Q: The target site has a glutamate flanked by tyrosines and a phenylalanine. It belongs to a tetratricopeptide repeat protein from the Stenotrophomonas maltophilia group, and the binder is a 68-residue minibinder.

Target: MCRSVVPLFFDACGEDDAHAEADSFATLRQATDKGYIPAIYAVGLCLLTGDRVEQDVMRAAACFERASEAGYPSAMFEFGLALFHGKGVARDVPRAVDLIRASAQGGNEYAREFLLAYSLDVGT

Starting binder: SSEEERRKKRKARIANSKRRAKQIEKVIKELEEAIADPNASPENIRDLKNFIKLLEKLKQSYIERFSQ

The two are predicted to dock like this:
């Protein structure tokens, strides 16, 4: 099945199909199945660290943004970090803090630790 | 001060590898829950199972980095 999540994620890795690479983000943005949102987040982690794929912090941020828009707390944190540091996206600290707070409210322990470390109110 | 900076970077890298392994394990559990969803299509179940196999290998690579 050419709509499979696994081949799309590998195509985003830039292995052997530059044409399929261009279509991967468009397809992922249209895939809203519950199981695919955590998968999109995990692809972002692979791109961020360069594990199994060539590192691409801009694509990683796009994956985190996509999953963050679906309300996935771990992606809210990672996209928030990207905005806070300007990694793969233009720096936007107010938006970053809003997302990290939303992530902590969704139960992400690392978002909570971040807010405490920067003396930011988790509940505000 | 450069030795102190190198030591801080090493500790941060190890802590980050531990964090990544935990994040991946959480994703694996959530994908396993999605597979158990009675509304999940057979195609989605197959895709998620294959992705879990990839994530298990990725998790193991992070464990090896901090387990020494």
């Amino acid at each position: 099945m050419c709509r499979s999540v696994v081949p799309l994620f590998f195509d985003a890795c830039g292995e052997d199909d530059a044409h399929a690479e261009a279509d991967s983000f468009a397809t992922l943005r249209q895939a809203t199945d519950k199981g695919y949102i955590p998968a999109i987040y995990a692809v972002g982690l692979c791109l961020l660290t360069g594990d199994r794929v060539e590192q691409d912090v801009m694509r990683a941020a796009a994956c985190f943004e996509r999953a963050s828009e679906a309300g996935y707390p771990s992606a809210m944190f990672e996209f928030g970090l990207a905005l806070f540091h300007g990694k793969g996206v233009a720096r936007d600290v107010p938006r970053a803090v809003d997302l990290i707070r939303a992530s902590a409210q969704g139960g992400n322990e690392y978002a909570r630790e971040f807010l405490l470390a920067y003396s930011l109110d988790v509940g505000t | 001060s450069s030795e102190e900076e190198r030591r801080k970077k090493r500790k941060a890298r190890i802590a980050n590898s531990k964090r990544r392994a935990k994040q991946i394990e959480k994703v694996i559990k959530e994908l396993e829950e999605a597979i158990a969803d009675p509304n999940a299509s057979p195609e989605n179940i197959r895709d998620l199972k294959n992705f879990i196999k990839l994530l298990e290998k990725l998790k193991q690579s992070y464990i090896e980095r901090f387990s020494q």

What are we comparing?

A: Each trial is compared with the template, the best design so far. All structures and binding outcomes are predicted from modeled complexes, not measured.

Q: Is V27S worth making in the binder?

A: Not for binding; no change is expected. Val27, in the first helix, packs against target Pro38 and Tyr41, while serine only grazes Tyr72. The pose shifts and binder Arg19 reaches target Phe77, perhaps compensating.

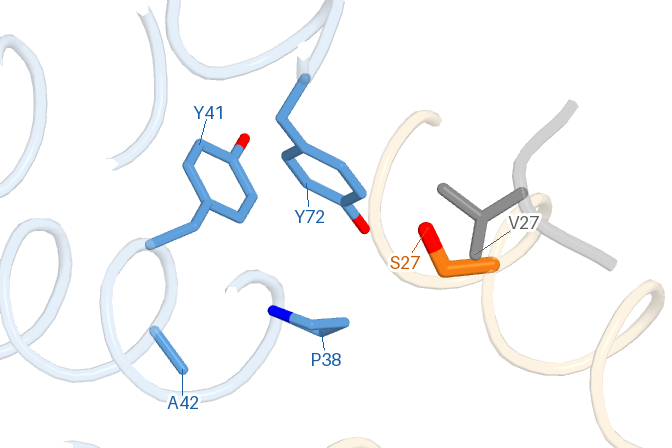
V27S with target Pro38, Tyr41 and Tyr72 (old side chain gray, new orange, target blue). The close-ups each come from a single predicted structure, whose polar contacts are dashed; the description keeps to bonds found in a majority of the models.

Q: How does R20V change binding?

A: It is predicted to erode it. Arg20, in the first helix, forms a salt bridge with target Glu78. Valine is short and uncharged, and the variant has no reliable pose.

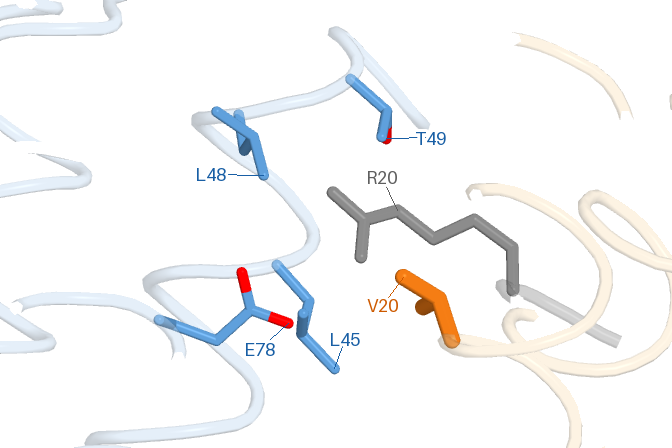
R20V with target Leu45 and Glu78.

Q: Is R19Y/L31D likely to gain or lose affinity?

A: Likely to lose it. In the first helix, Arg19 pairs with target Glu78 and touches Tyr110, while Leu31 rests on target Pro38. The pose becomes uncertain; losing the salt bridge or charging a hydrophobic contact could be responsible.

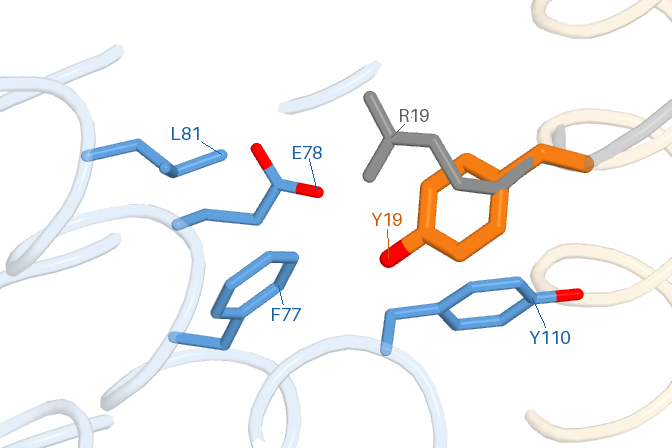
R19Y, overlaid on the earlier pose, with target Glu78 and Tyr110.

Q: What happens to predicted affinity with Q23L?

A: It falls. Gln23, in the first helix, hydrogen-bonds to target Tyr41 and Glu78. Leucine's side chain cannot, which may be why no dependable pose emerges.

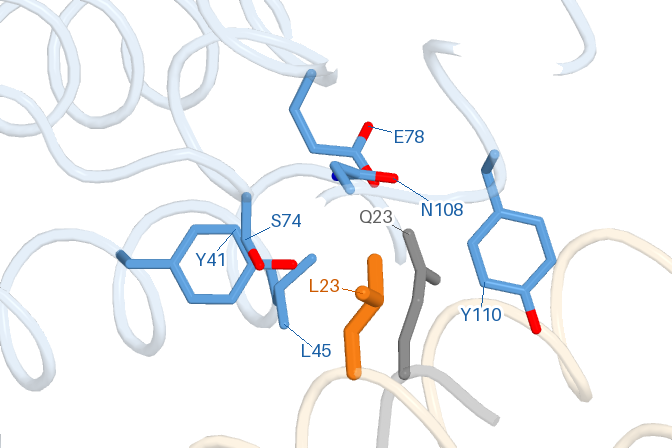
Q23L with target Tyr41 and Glu78.

Q: With R20E/E30V, does the binder hold on differently?

A: Yes, its predicted hold is far weaker. Position 20 now matches the charge of its former partner, target Glu78, and valine cannot make Glu30's hydrogen bond to target Tyr72. The pose is unresolved, and this trial cannot separate the mutations.

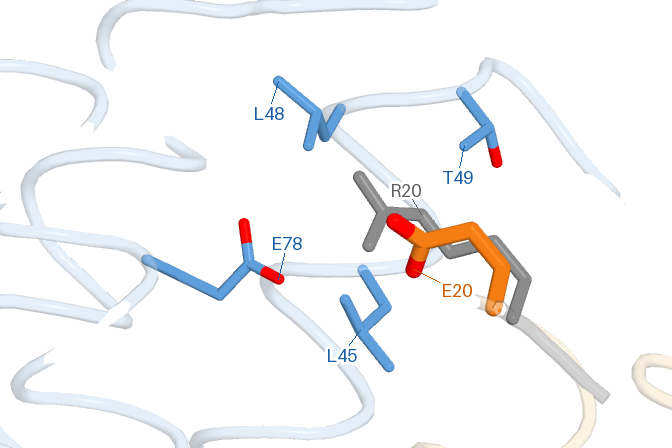
R20E, overlaid on the earlier pose, with target Leu45 and Glu78.

Q: Is R20K worthwhile?

A: Probably not; binding is predicted to fall. No convincing pose remains, so positive charge alone apparently cannot replace arginine's contact with target Glu78.

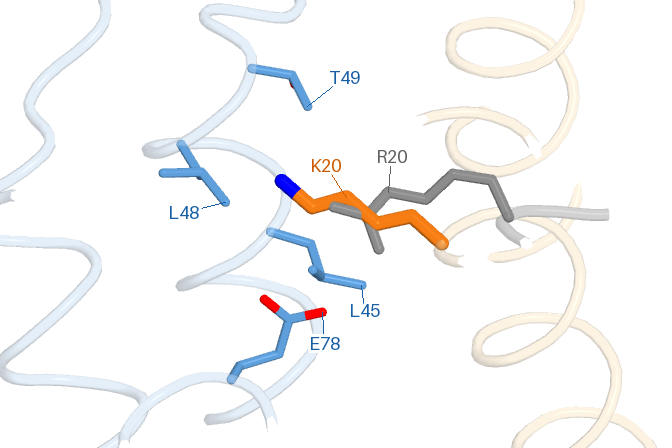
R20K with target Leu45 and Glu78.

Q: What does N44S do to binding?

A: It leaves predicted binding as is. Serine keeps the hydrogen bond that Asn44, in the second helix, makes to target Tyr36, although the pose moves.

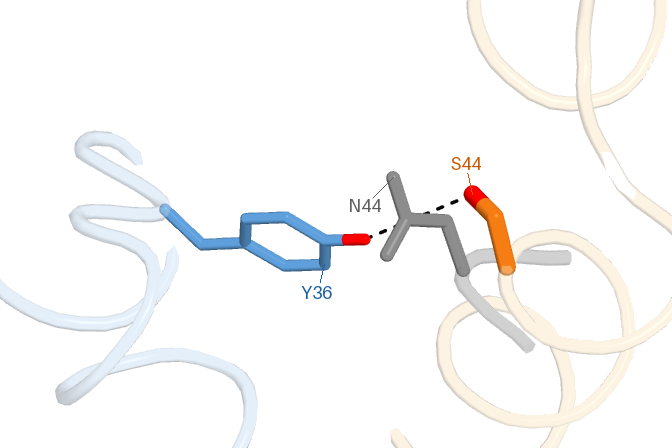
N44S with target Tyr36, the old binder overlaid on the new pose.

Q: Would R46P gain or lose affinity?

A: It would likely lose affinity. Arg46 has no stable target contact, so contacts don't explain this. Proline may disrupt the second helix, and the variant lacks a trustworthy pose.

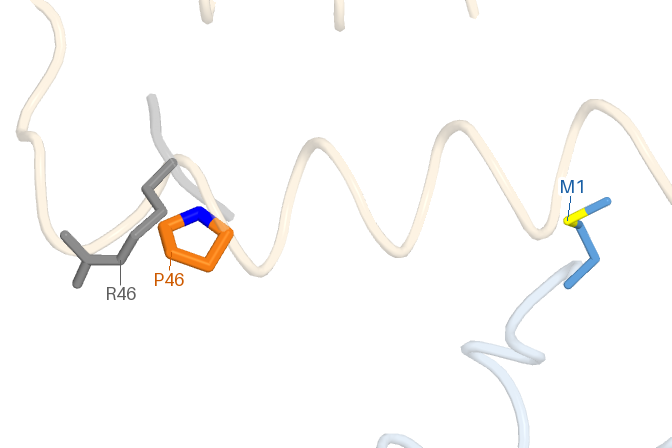
R46P with target Met1.

Q: How does predicted affinity respond to L31F?

A: It rises. Leucine touches target Pro38, whereas phenylalanine covers Tyr36 too, suggesting this patch suits a broad ring. The pose shifts, and binder Leu58 gains target Cys46. This becomes the template.

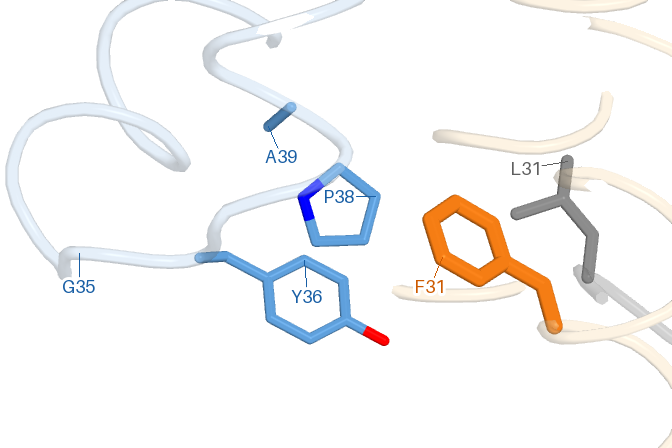
L31F with target Tyr36 and Pro38.

Q: Does L54F alter the binder's hold?

A: Yes, it is predicted to hold better. Leu54, in the second helix, packs against target Ser24 and Leu28. Phenylalanine keeps both and adds Cys46, Arg52 and a backbone hydrogen bond to Arg52, probably filling the space more fully. The template takes this mutation.

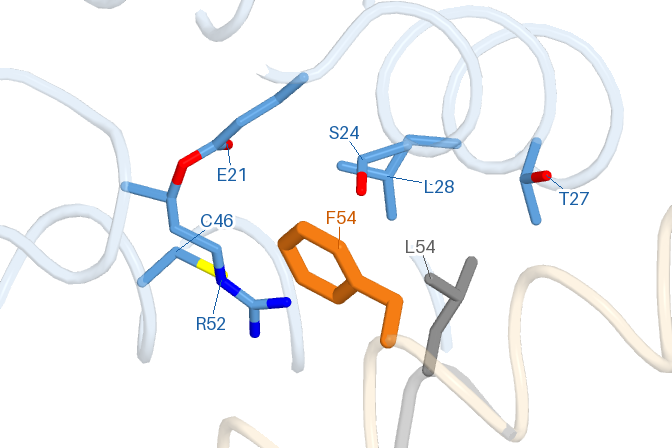
L54F with target Ser24, Leu28, Cys46 and Arg52.

Q: Is R20Y/N50K worth it?

A: Probably, yes; a gain is predicted. Tyr20 gives up the salt bridge to target Glu78 but extends its packing from Leu45 to Leu48 and Thr49. In the second helix, Asn50 touches target Thr27, while lysine finds no consistent partner here. The ring's packing is a plausible cause, but neither mutation is tested alone. Both join the template.

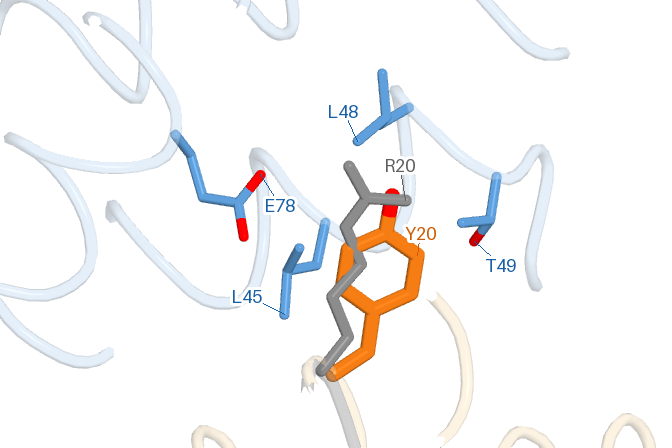
R20Y with target Leu45, Leu48, Thr49 and Glu78.

Q: How does L58F affect binding?

A: It severely erodes predicted binding. Leu58, in the second helix, sits against target Cys46 and Asp51. Phenylalanine adds Leu45, but binder Ser61 and Arg65 lose their bonds to Asp51, and binder Tyr62 loses its hydrogen bond to Leu45's backbone. The ring probably crowds this polar network.

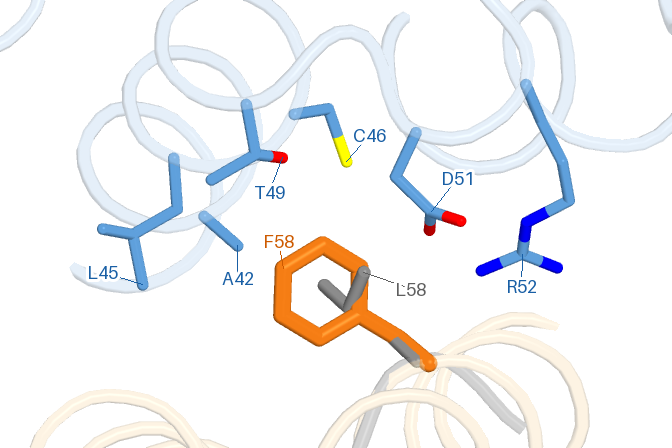
L58F with target Leu45, Cys46 and Asp51.

Q: Should S17Y gain or lose affinity?

A: It is likely to gain. Ser17, in the first helix, has no lasting contact, whereas tyrosine reaches target Thr49, presumably widening the interface. Binder Asn44 also regains its hydrogen bond to target Tyr36. This is the new template.

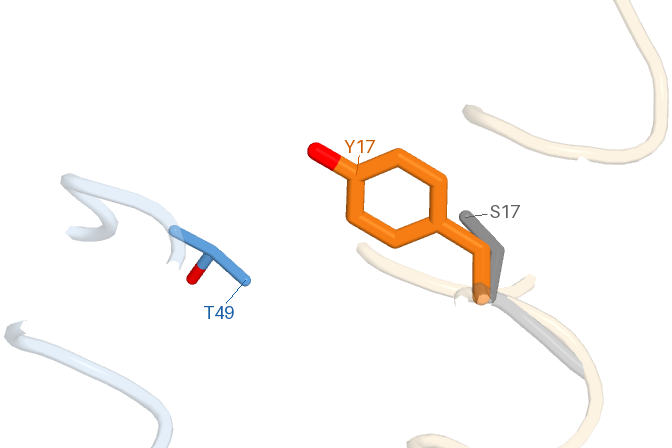
S17Y with target Thr49.

Q: What is the predicted affinity change for R19I?

A: Affinity falls. Arg19 lies against target Phe77 and Tyr110 and pairs with Glu78; isoleucine retains only Tyr110. Both length and charge seem useful here.

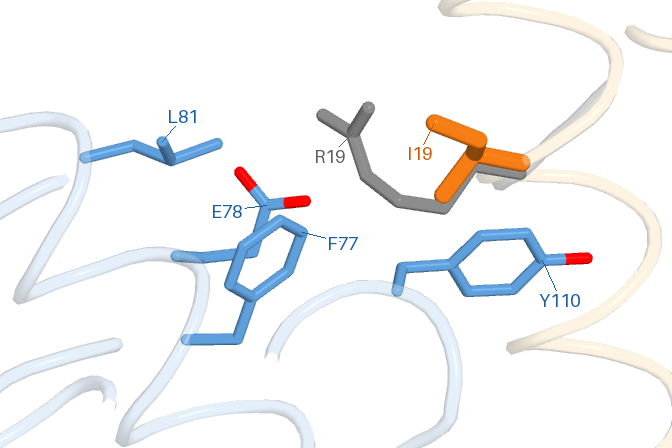
R19I with target Phe77, Glu78 and Tyr110.

Q: Does the binder hold differently with N44E?

A: Not really; the prediction is much as before. Glutamate merely brushes target Tyr36, so Asn44's hydrogen bond appears dispensable.

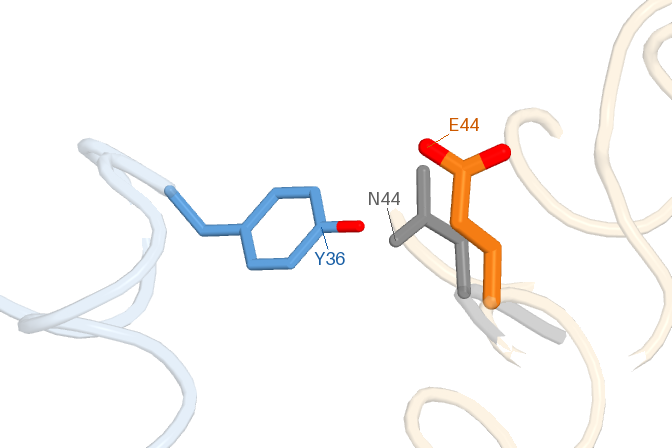
N44E with target Tyr36.

Q: Is E30V alone worth having?

A: Not for binding; no change is expected. Position 30, in the first helix, trades its bond to target Tyr72 for packing on Lys34 and Pro38, and the pose shifts. That hints that R20E drove the earlier double mutation's loss, though the template differs.

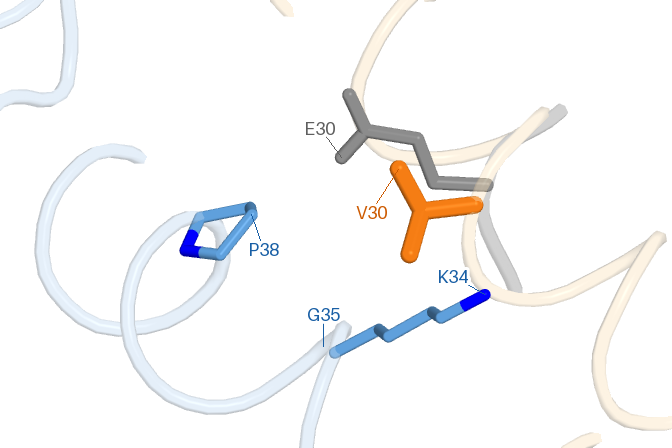
E30V with target Lys34 and Pro38, the old binder overlaid on the new pose.

Q: How does F31L/F54L change binding?

A: It erodes predicted binding. Position 31 exchanges target Tyr36, Pro38 and Ala39 for just Gly35. Position 54 loses target Ser24, Phe25 and Leu28 and hardly reaches Arg52. The pose shifts, and the loss agrees with each ring's earlier gain.

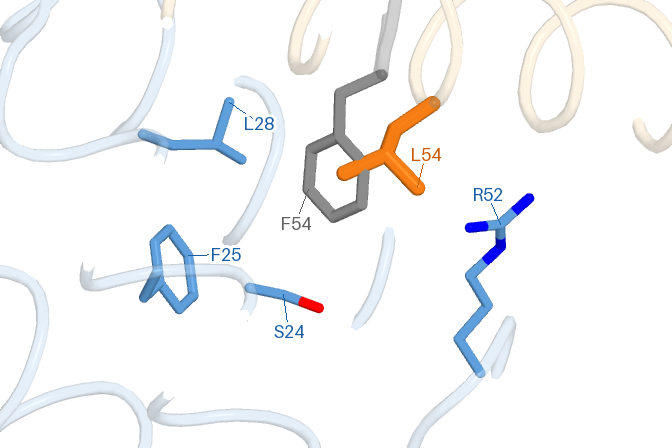
F54L with target Ser24, Phe25, Leu28 and Arg52.

Q: Is Q23D likely to gain or lose affinity?

A: Likely neither. Gln23 now hydrogen-bonds to target Tyr41, Ser74, Glu78 and Asn108. Aspartate keeps the first two, which may suffice despite the like charge of nearby Glu78.

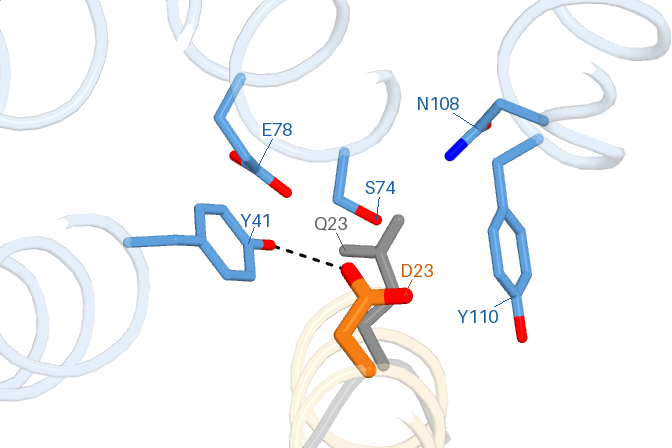
Q23D with target Tyr41, Ser74, Glu78 and Asn108.

Q: Which design is best overall?

A: The template carrying S17Y/R20Y/L31F/N50K/L54F. Its predicted binding is far better than the starting binder's, and its interface is modeled with confidence.

Final binder: SSEEERRKKRKARIANYKRYAKQIEKVIKEFEEAIADPNASPENIRDLKKFIKFLEKLKQSYIERFSQ

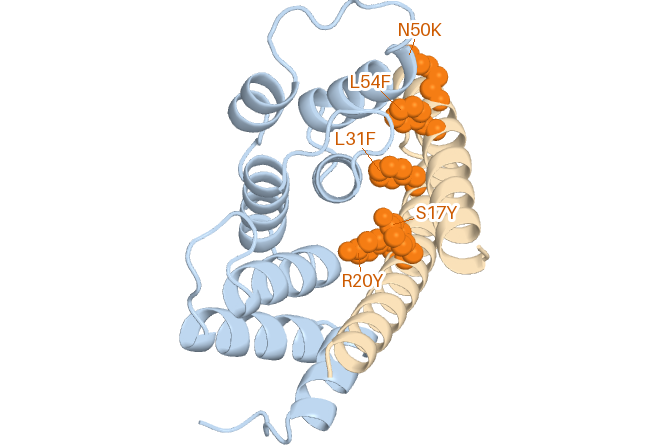
The final complex, target pale blue and binder pale orange, with changed side chains as orange spheres.

Q: What does this target want from a binder?

A: The predictions favor aromatic rings at binder positions 31, over target Tyr36 and Pro38; 54, against Leu28 and Arg52; and 17, on Thr49. Tyrosine also suits position 20, along target Leu45 and Leu48, though it is tested only alongside N50K.

They favor arginine at 19 for target Glu78 and its aromatic neighbors, and a hydrogen-bonding side chain at 23. Leucine at 58 appears to leave room for binder Ser61, Tyr62 and Arg65 to bond around target Thr49 and Asp51. Positions 27, 30 and 44 tolerate the substitutions tried.

They disfavor phenylalanine at 58, leucine at 23, isoleucine at 19, proline at 46, and valine, lysine or probably glutamate at 20.